The target was an XRE family transcriptional regulator from Conexibacter.

Target sequence: MFVSNGRTPPSPLARTIRQLRRDRELSQEALANAAGVHPKHLSEIERGNKDPRASTVARLADALGVSIGELYGQPGGDEPGASG

Starting antibody Fv, numbered sequentially along each chain: VH: EVQLVQSGAEVKKPGESLKISCKGSGYTFTSFHIGWVRQMPGKGLEWMGIISPKFGTTRYSPSFQGQVTISADKSITTAYLQWSSLKASDTAMYYCARQTFPSAMDLWGQGTLVTVSS VL: DIVMTQTPLSSPVTLGQPASISCRSSQSLQLFKGRNDLSWLQQRPGQPPRLLIYDASNRFSGVPDRFSGSGAGTDFTLKISRVEAEDVGVYYCMQNKKEPFTFGGGTKVEIK

A model of the two together, with the target as the first chain:
């Protein structure tokens, strides 16, 4: 059921970032620092208040140890032995 | 061929500085992380930290935070591990390893033996 | 920190016989369904470690099929179906779910 008081529900991307961060037991500050982004910016992304730029998504995927595709719900990233 | 080649063995005295290198070749250096692993004589493996060469971001094991500096120069596809003041307890073999996703260290350097003694 | 406990510490094995190495983590290594952030490494005498198994059960390229990994969550096993002379060395499990990444204490496999 959709319920809104001027708030947009978090996107699948925002929910996936939050879930992976929690699974790795990282605070928002810890993940933001690892990704080289501001903690406030990550907080807004996770709440669905901002659409992150592609470069920010890449930084978060990198820090979370997943592919960008995995952030969007696609299994499989680079395999061990790849040349890049 | 795909490889990580480390700088040669070092014999140092306590209090000296040191910077050892790990050069990647045969692959896209910025597509992978580089981690550093210590192996003390006769002991197991210890993860020291990691760098993303693409973004220049580093993360350290709490045991090594403030003890070493990890860096990379992506223009020459090289990662570094450095001490400002070595201790005798830093005597160990140091490995660099390329880290992929799903997270595995699939490529290892040959190791750099660092000996610190009076 | 996630503690990785390997058993046994030493595994003397008759040539051609199986070996089994256990790794237990203090926390689940499952990141999402079908992904466990657990690797197995082999370190032959005088050599750097090399990757054998990633994602708990996937054999790395070039690793003989006598090596197999299994398990999920907190309990993982590396098996060598028929130990060969070249398999002598120390085997480590490693988790990379949560920093700091940690290794088991190692299991020495040797021919008796």
């Amino acid at each position: 059921m959709f319920v809104s008081n001027g708030r947009t529900p978090p996107s699948p991307l925002a929910r996936t970032i939050r879930q992976l961060r929690r699974d790795r037991e990282l605070s928002q500050e810890a993940l933001a620092n690892a990704a080289g982004v501001h903690p406030k910016h990550l907080s807004e992304i996770e709440r669905g208040n901002k659409d992150p730029r592609a470069s920010t998504v890449a930084r978060l995927a990198d820090a979370l140890g997943v592919s960008i595709g995995e952030l969007y719900g696609q299994p499989g990233g680079d395999e061990p032995g790849a040349s890049g | 061929e795909v490889q990580l080649v480390q700088s040669g063995a070092e014999v140092k005295k306590p209090g000296e500085s040191l910077k050892i290198s790990c050069k990647g070749s045969g692959y896209t250096f910025t597509s992978f992380h580089i981690g550093w692993v210590r192996q003390m004589p006769g002991k197991g493996l210890e993860w020291m930290g990691i760098i993303s060469p693409k973004f220049g971001t580093t993360r350290y094991s709490p045991s090594f935070q403030g003890q070493v500096t990890i860096s990379a120069d992506k223009s020459i596809t090289t990662a570094y591990l450095q001490w400002s003041s070595l201790k005798a307890s830093d005597t160990a073999m140091y490995y660099c390893a390329r880290q992929t996703f799903p997270s595995a260290m699939d490529l290892w350097g040959q190791g750099t033996l660092v000996t610190v003694s009076s | 920190d996630i503690v990785m406990t390997q058993t046994p510490l030493s595994s003397p094995v008759t040539l051609g016989q199986p070996a089994s190495i256990s790794c237990r983590s203090s926390q689940s290594l499952q990141l999402f369904k079908g992904r466990n952030d657990l690797s197995w490494l082999q370190q032959r005498p005088g050599q750097p470690p090399r990757l054998l198994i990633y994602d708990a059960s996937n054999r790395f390229s070039g690793v003989p099929d006598r090596f197999s990994g299994s398990g999920a969550g907190t309990d993982f096993t590396l098996k060598i179906s028929r130990v060969e002379a070249e398999d002598v060395g120390v085997y480590y499990c490693m988790q990379n779910k949560k920093e700091p990444f940690t290794f088991g204490g190692g299991t020495k496999v040797e021919i008796k």

All structures here were computed rather than measured, so every effect on binding is a prediction.

According to the model, light-chain R35Y likely diminished binding. In the starting design, Arg35 of CDR-L1 formed a salt bridge with the target's Glu70. Tyrosine has no positive charge to offer that carboxylate, which may be why the mutant could not be placed reliably on the target.

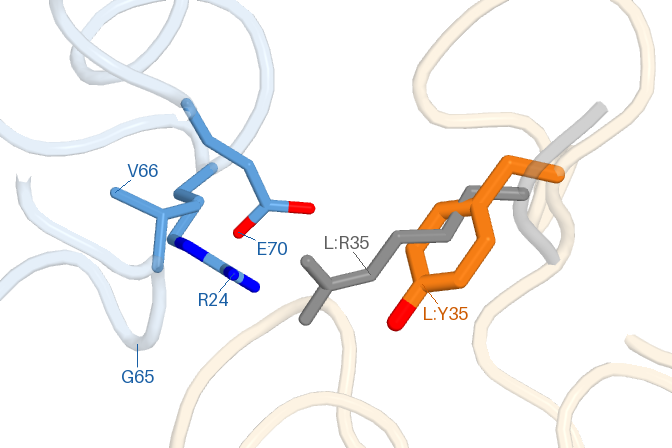
Light-chain R35Y is overlaid near target Arg24 and Glu70, with the old side chain gray, the new one orange and target residues blue. These views use one predicted model apiece and draw its polar contacts as dashes; the discussion ignores those that don't recur across predictions.

Compared with the running best, still the starting design, the mutant carrying heavy-chain H33Y showed a loss of predicted affinity. His33 of CDR-H1 had rested against the target's Asp62 and hydrogen-bonded to it. With tyrosine, the binding geometry became uncertain; the longer side chain may have been unable to reproduce that close pairing.

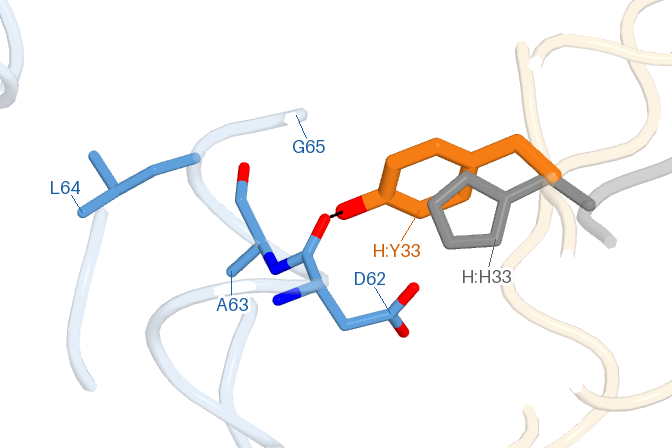
Heavy-chain H33Y is shown beside target Asp62 through Gly65.

Following heavy-chain P102Y, the target was expected to be bound better than by the running best. Pro102 of CDR-H3 had only grazed target Asp78, whereas tyrosine lay against target Arg24, Leu26 and Leu64. The binder shifted, bringing heavy-chain Phe101 onto target Ala34 and Ala63 while CDR-H1 gave up contacts with target Ala82 and Ser83. Burying a broad ring against the leucines plausibly outweighed those losses. This mutant became the running best.

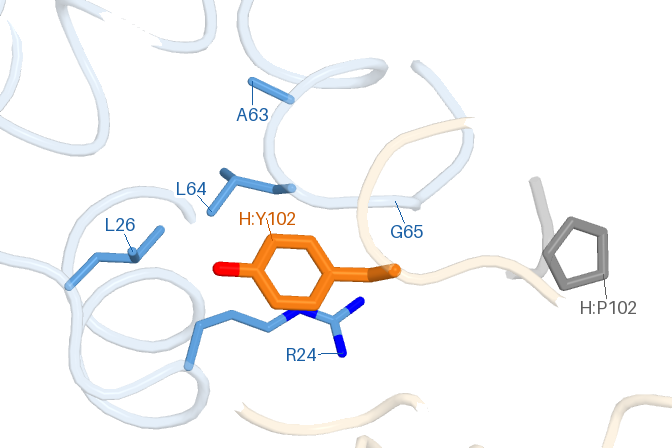
Heavy-chain P102Y is overlaid among target Arg24, Leu26 and Leu64.

The model indicated that heavy-chain R59F likely weakened binding greatly. Arg59 of CDR-H2 only brushed the target's Leu26, yet phenylalanine left the complex without a dependable arrangement. So faint a contact did not explain so large a loss.

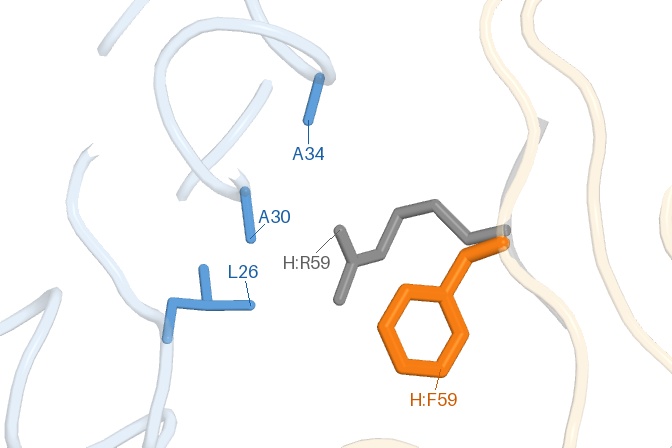
Heavy-chain R59F is overlaid near target Leu26, Ala30 and Ala34.

Relative to the running best, the binder with light-chain K98E showed a steep drop in computed affinity. Lys98 of CDR-L3 had lain along the target's Glu25 and formed a salt bridge with it. Reversing the charge presumably turned attraction into repulsion, and no convincing bound structure emerged.

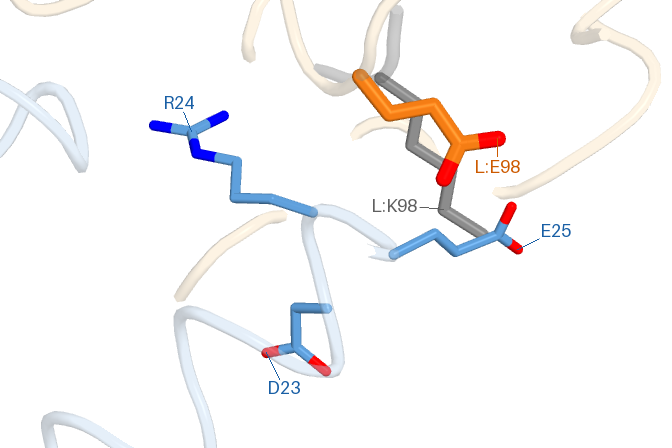
Light-chain K98E is overlaid beside target Asp23, Arg24 and Glu25.

After light-chain K97Y, the target was predicted to be held less well than by the running best. The backbone of Lys97 in CDR-L3 had hydrogen-bonded to target Arg24. Tyrosine bonded instead to the backbone of target Asp23. The exchange was apparently a poor one, even though heavy-chain His33 gained a hydrogen bond to target Asp62 and light-chain Leu31 reached target Asp23.

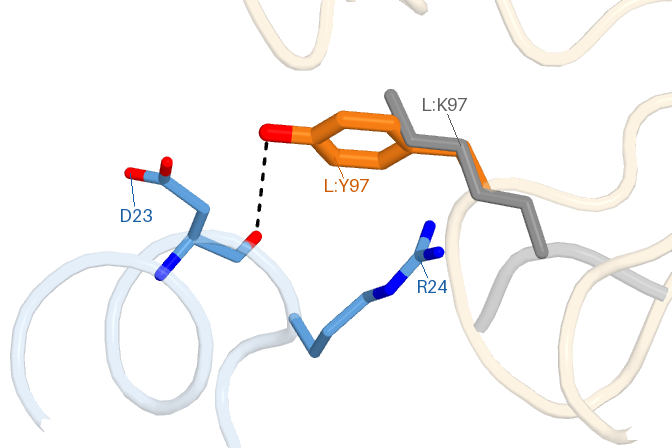
Light-chain K97Y is shown with target Asp23 and Arg24.

By the model's account, heavy-chain Y102F likely reduced binding. Phenylalanine met the same target residues as tyrosine had: Arg24, Leu26 and Leu64. Because the mutation removed only the hydroxyl, that group seemed to contribute something, although the contacts did not reveal what.

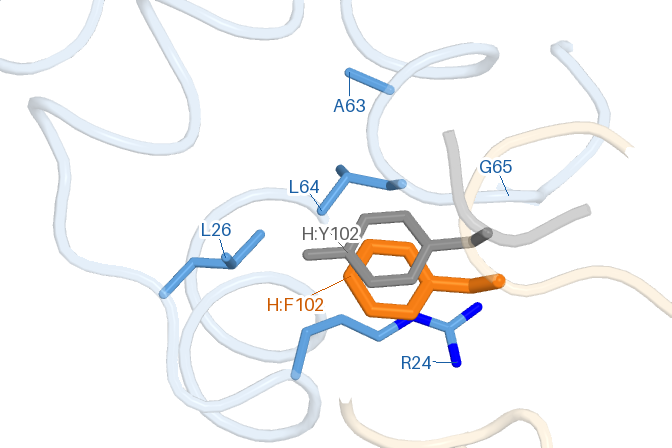
Heavy-chain Y102F is shown among target Arg24, Leu26 and Leu64.

Set against the running best, light-chain R35Y, now made alongside heavy-chain Tyr102, brought a large loss of predicted affinity. Here Arg35 had both a salt bridge to target Glu70 and a hydrogen bond to the backbone of target Gly65, despite lying near the like charge of target Arg24. The tyrosine mutant again could not be positioned with confidence. Arginine's polar contacts seemed to be worth more than any relief from repulsion.

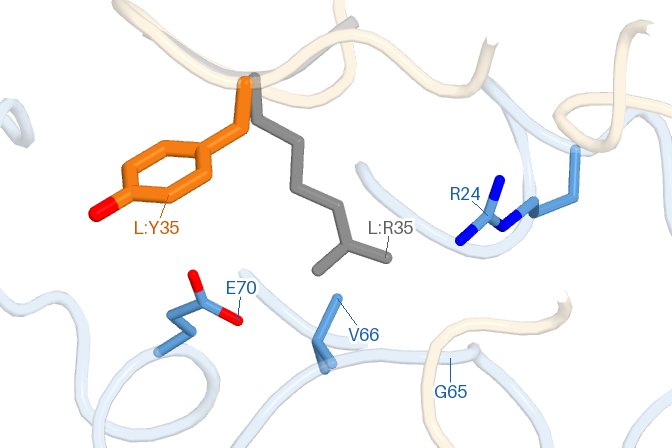
Light-chain R35Y is overlaid near target Arg24, Gly65 and Glu70.

With light-chain K97W, the target was expected to be bound more weakly than by the running best. Tryptophan leaned on target Asp23, and the backbone hydrogen bond to target Arg24 disappeared. The binder moved, gaining heavy-chain contacts at target Asp62 but losing those from CDR-H3 to target Ala34 and Leu26. Both aromatic replacements had thus cost the same bond, suggesting that a bulky side chain can disturb an interaction made by the backbone.

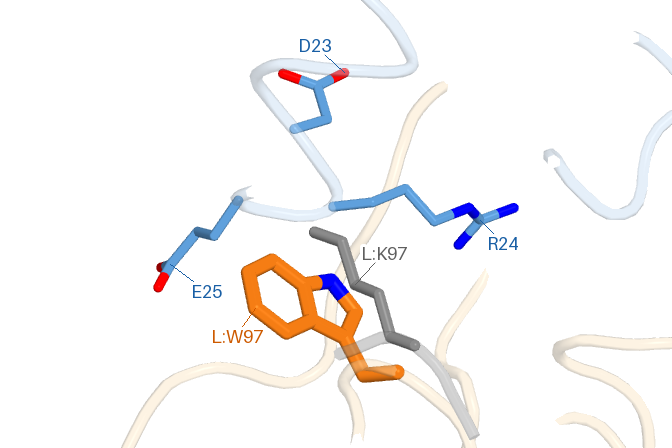
Light-chain K97W is shown beside target Asp23, Arg24 and Glu25.

The model suggested that heavy-chain R59Y diminished binding sharply. As with phenylalanine, no trustworthy complex was obtained, so adding a hydroxyl did not rescue the ring. Arginine's charge or flexibility may have mattered, but its glancing contact with target Leu26 left the reason open.

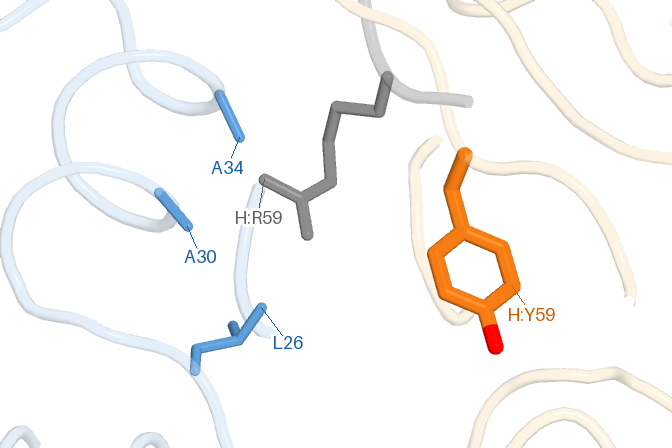
Heavy-chain R59Y is shown near target Leu26, Ala30 and Ala34.

In comparison to the running best, the binder carrying light-chain F32Y showed a gain in predicted affinity. Phe32 of CDR-L1 had sat against target Glu70; tyrosine lay against target Gln19 and used its backbone to hydrogen-bond to target Asp23. Heavy-chain His33 and Ser52 also gained hydrogen bonds to target Asp62, while some packing at target Leu20, Leu26 and Ala34 was lost. The more polar ring may have suited this polar stretch of helix. The mutation joined heavy-chain P102Y in the running best.

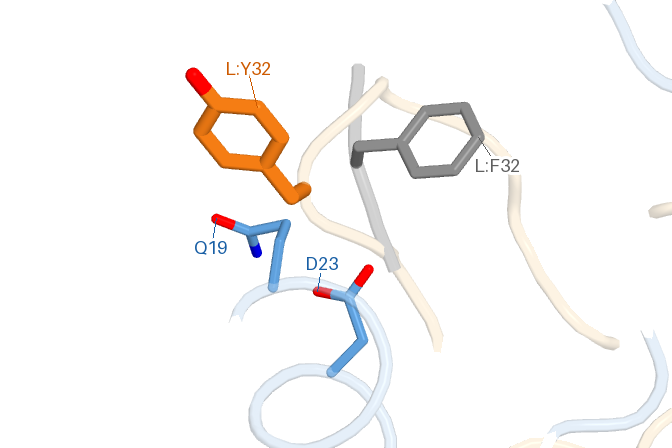
Light-chain F32Y is overlaid beside target Gln19 and Asp23.

Following light-chain D37N, the target was predicted to be bound worse than by the running best. Asp37 of CDR-L1 had formed a salt bridge with target Arg24, whereas the similarly sized but neutral asparagine kept no stable contact. The backbones of light-chain Asn96 and Lys97 also lost their hydrogen bonds to that arginine. The negative charge had probably held it in place for its other partners.

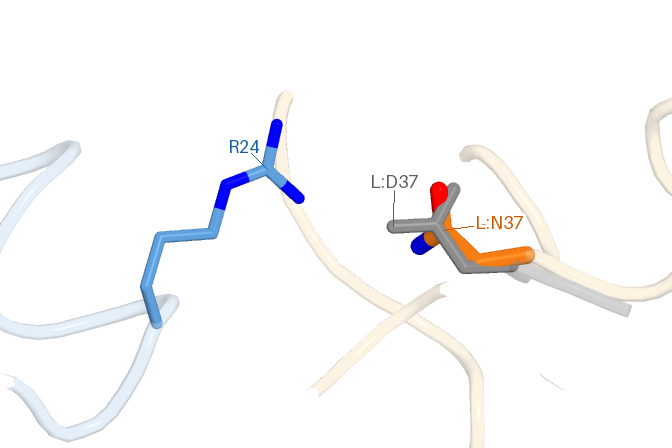
Light-chain D37N is shown with target Arg24.

Judging from the model, light-chain L31Y likely impaired binding severely. Leu31 of CDR-L1 had nestled against target Asp23 and Arg24, and the mutant's placement was unresolved. A larger, rigid ring may have crowded the closely surrounded arginine.

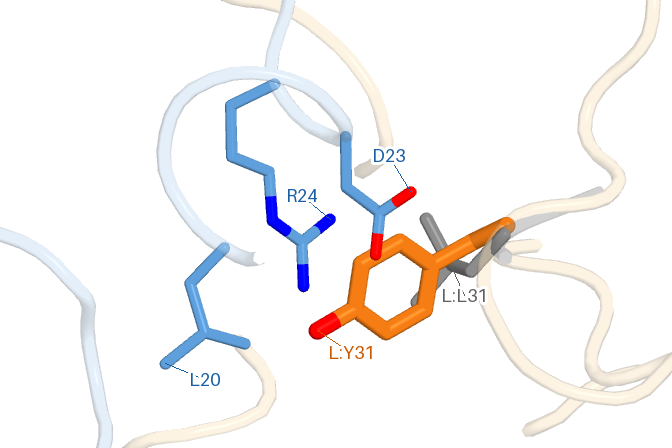
Light-chain L31Y is overlaid near target Leu20, Asp23 and Arg24.

Compared with the running best, the mutant carrying heavy-chain F101N showed essentially no change in computed affinity. Phe101 of CDR-H3 had covered target Asp62 and Ala63. Asparagine instead hydrogen-bonded to the backbone of Ala63, while heavy-chain Arg59 lost the bond it had by then formed there. The gains and losses seemed to cancel, implying that the ring was dispensable. The mutation was not carried forward.

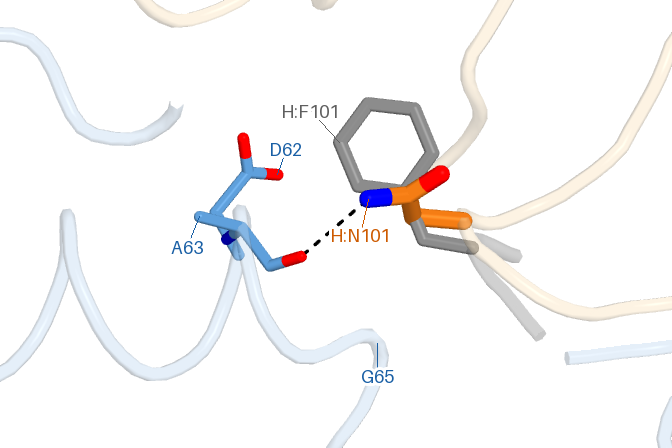
Heavy-chain F101N is shown beside target Asp62, Ala63 and Gly65.

After heavy-chain Y102R, the target was expected to be bound far less well than by the running best. Tyrosine had contacted target Arg24 and Leu64. Arginine still touched Arg24, but brought a like charge close to it and no longer met the leucine. The binder shifted, and new backbone hydrogen bonds to target Gly65 and Ser83 apparently could not offset the repulsion and lost packing.

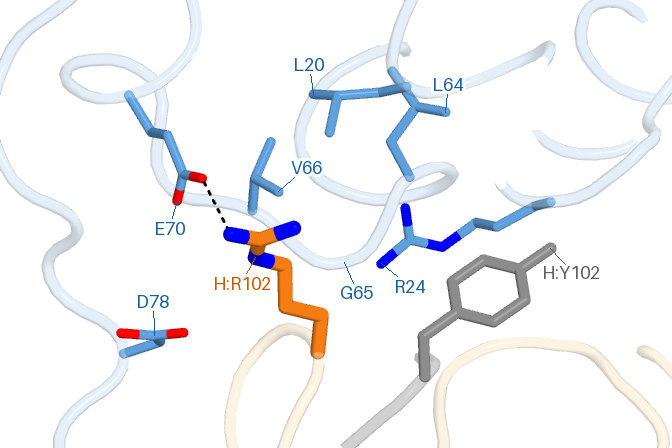
Heavy-chain Y102R is shown among target Arg24, Leu64, Gly65 and Glu70.

According to the model, heavy-chain F101M likely enhanced binding. Methionine kept phenylalanine's contact with target Ala63 but not with Asp62, whose backbone gained a hydrogen bond from heavy-chain His33. The backbones of light-chain Tyr32 and Asn96 lost their bonds to target Asp23 and Arg24, respectively. A flexible nonpolar side chain may have fitted the end of this helix more comfortably than either a ring or a short amide, though the contacts alone did not establish that. The mutation was kept.

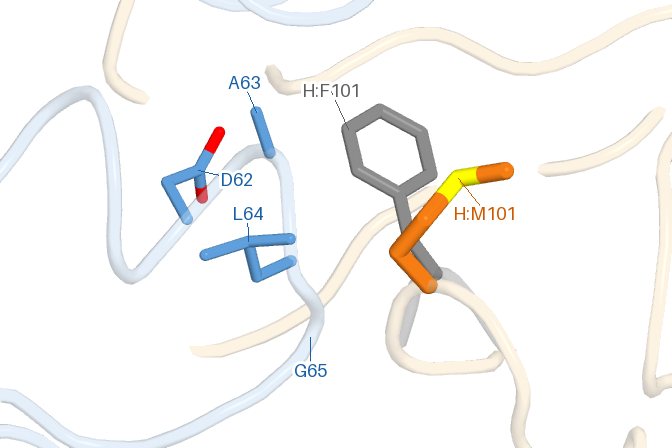
Heavy-chain F101M is shown beside target Asp62 through Gly65.

The best design overall combined heavy-chain F101M and P102Y with light-chain F32Y. It was predicted to bind far better than the starting design, and its interface was modeled with confidence.

Final sequence: VH: EVQLVQSGAEVKKPGESLKISCKGSGYTFTSFHIGWVRQMPGKGLEWMGIISPKFGTTRYSPSFQGQVTISADKSITTAYLQWSSLKASDTAMYYCARQTMYSAMDLWGQGTLVTVSS VL: DIVMTQTPLSSPVTLGQPASISCRSSQSLQLYKGRNDLSWLQQRPGQPPRLLIYDASNRFSGVPDRFSGSGAGTDFTLKISRVEAEDVGVYYCMQNKKEPFTFGGGTKVEIK

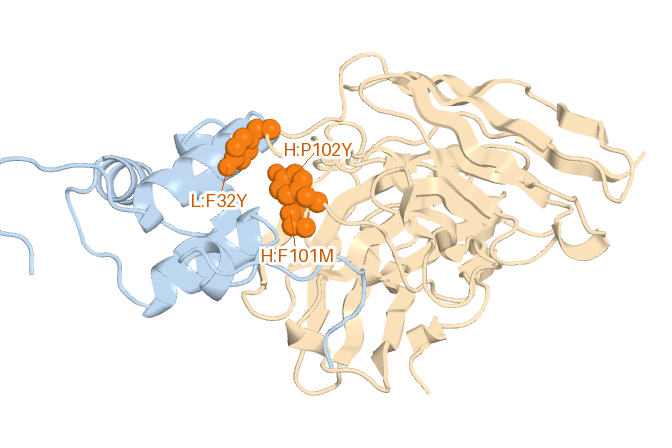
The final complex is shown with the target pale blue, the binder pale orange and the side chains that differ from the start as orange spheres.

Taken together, the predictions favored a binder that surrounded the target's Arg24 and matched the acidic residues nearby. On the light chain, this meant a negative Asp37 and a compact, nonpolar Leu31 against that arginine, Lys97 offering it a backbone hydrogen bond, and positive Lys97 and Lys98 facing target Glu25. Tyrosine was preferred at light-chain position 32, beside target Gln19. Arginine was preferred at light-chain position 35, although its salt bridge to target Glu70 was absent from the final model.

On the heavy chain, the predictions favored tyrosine at 102, hydroxyl included, against target Arg24 and Leu64, and flexible methionine at 101 against target Ala63. They also favored His33 at target Asp62, and Arg59, which ultimately bonded to the backbone of target Ala63. Heavy-chain Ser52 and Phe55 added contacts at target Asp62, while heavy-chain Asp106 and light-chain Leu51, Tyr54 and Phe60 gathered around target Pro80, though none of these was varied.

The predictions disfavored placing like charges against target Arg24 or Glu25, neutralizing light-chain Asp37, and introducing large aromatic side chains at heavy-chain positions 33 and 59 or light-chain positions 31, 35 and 97.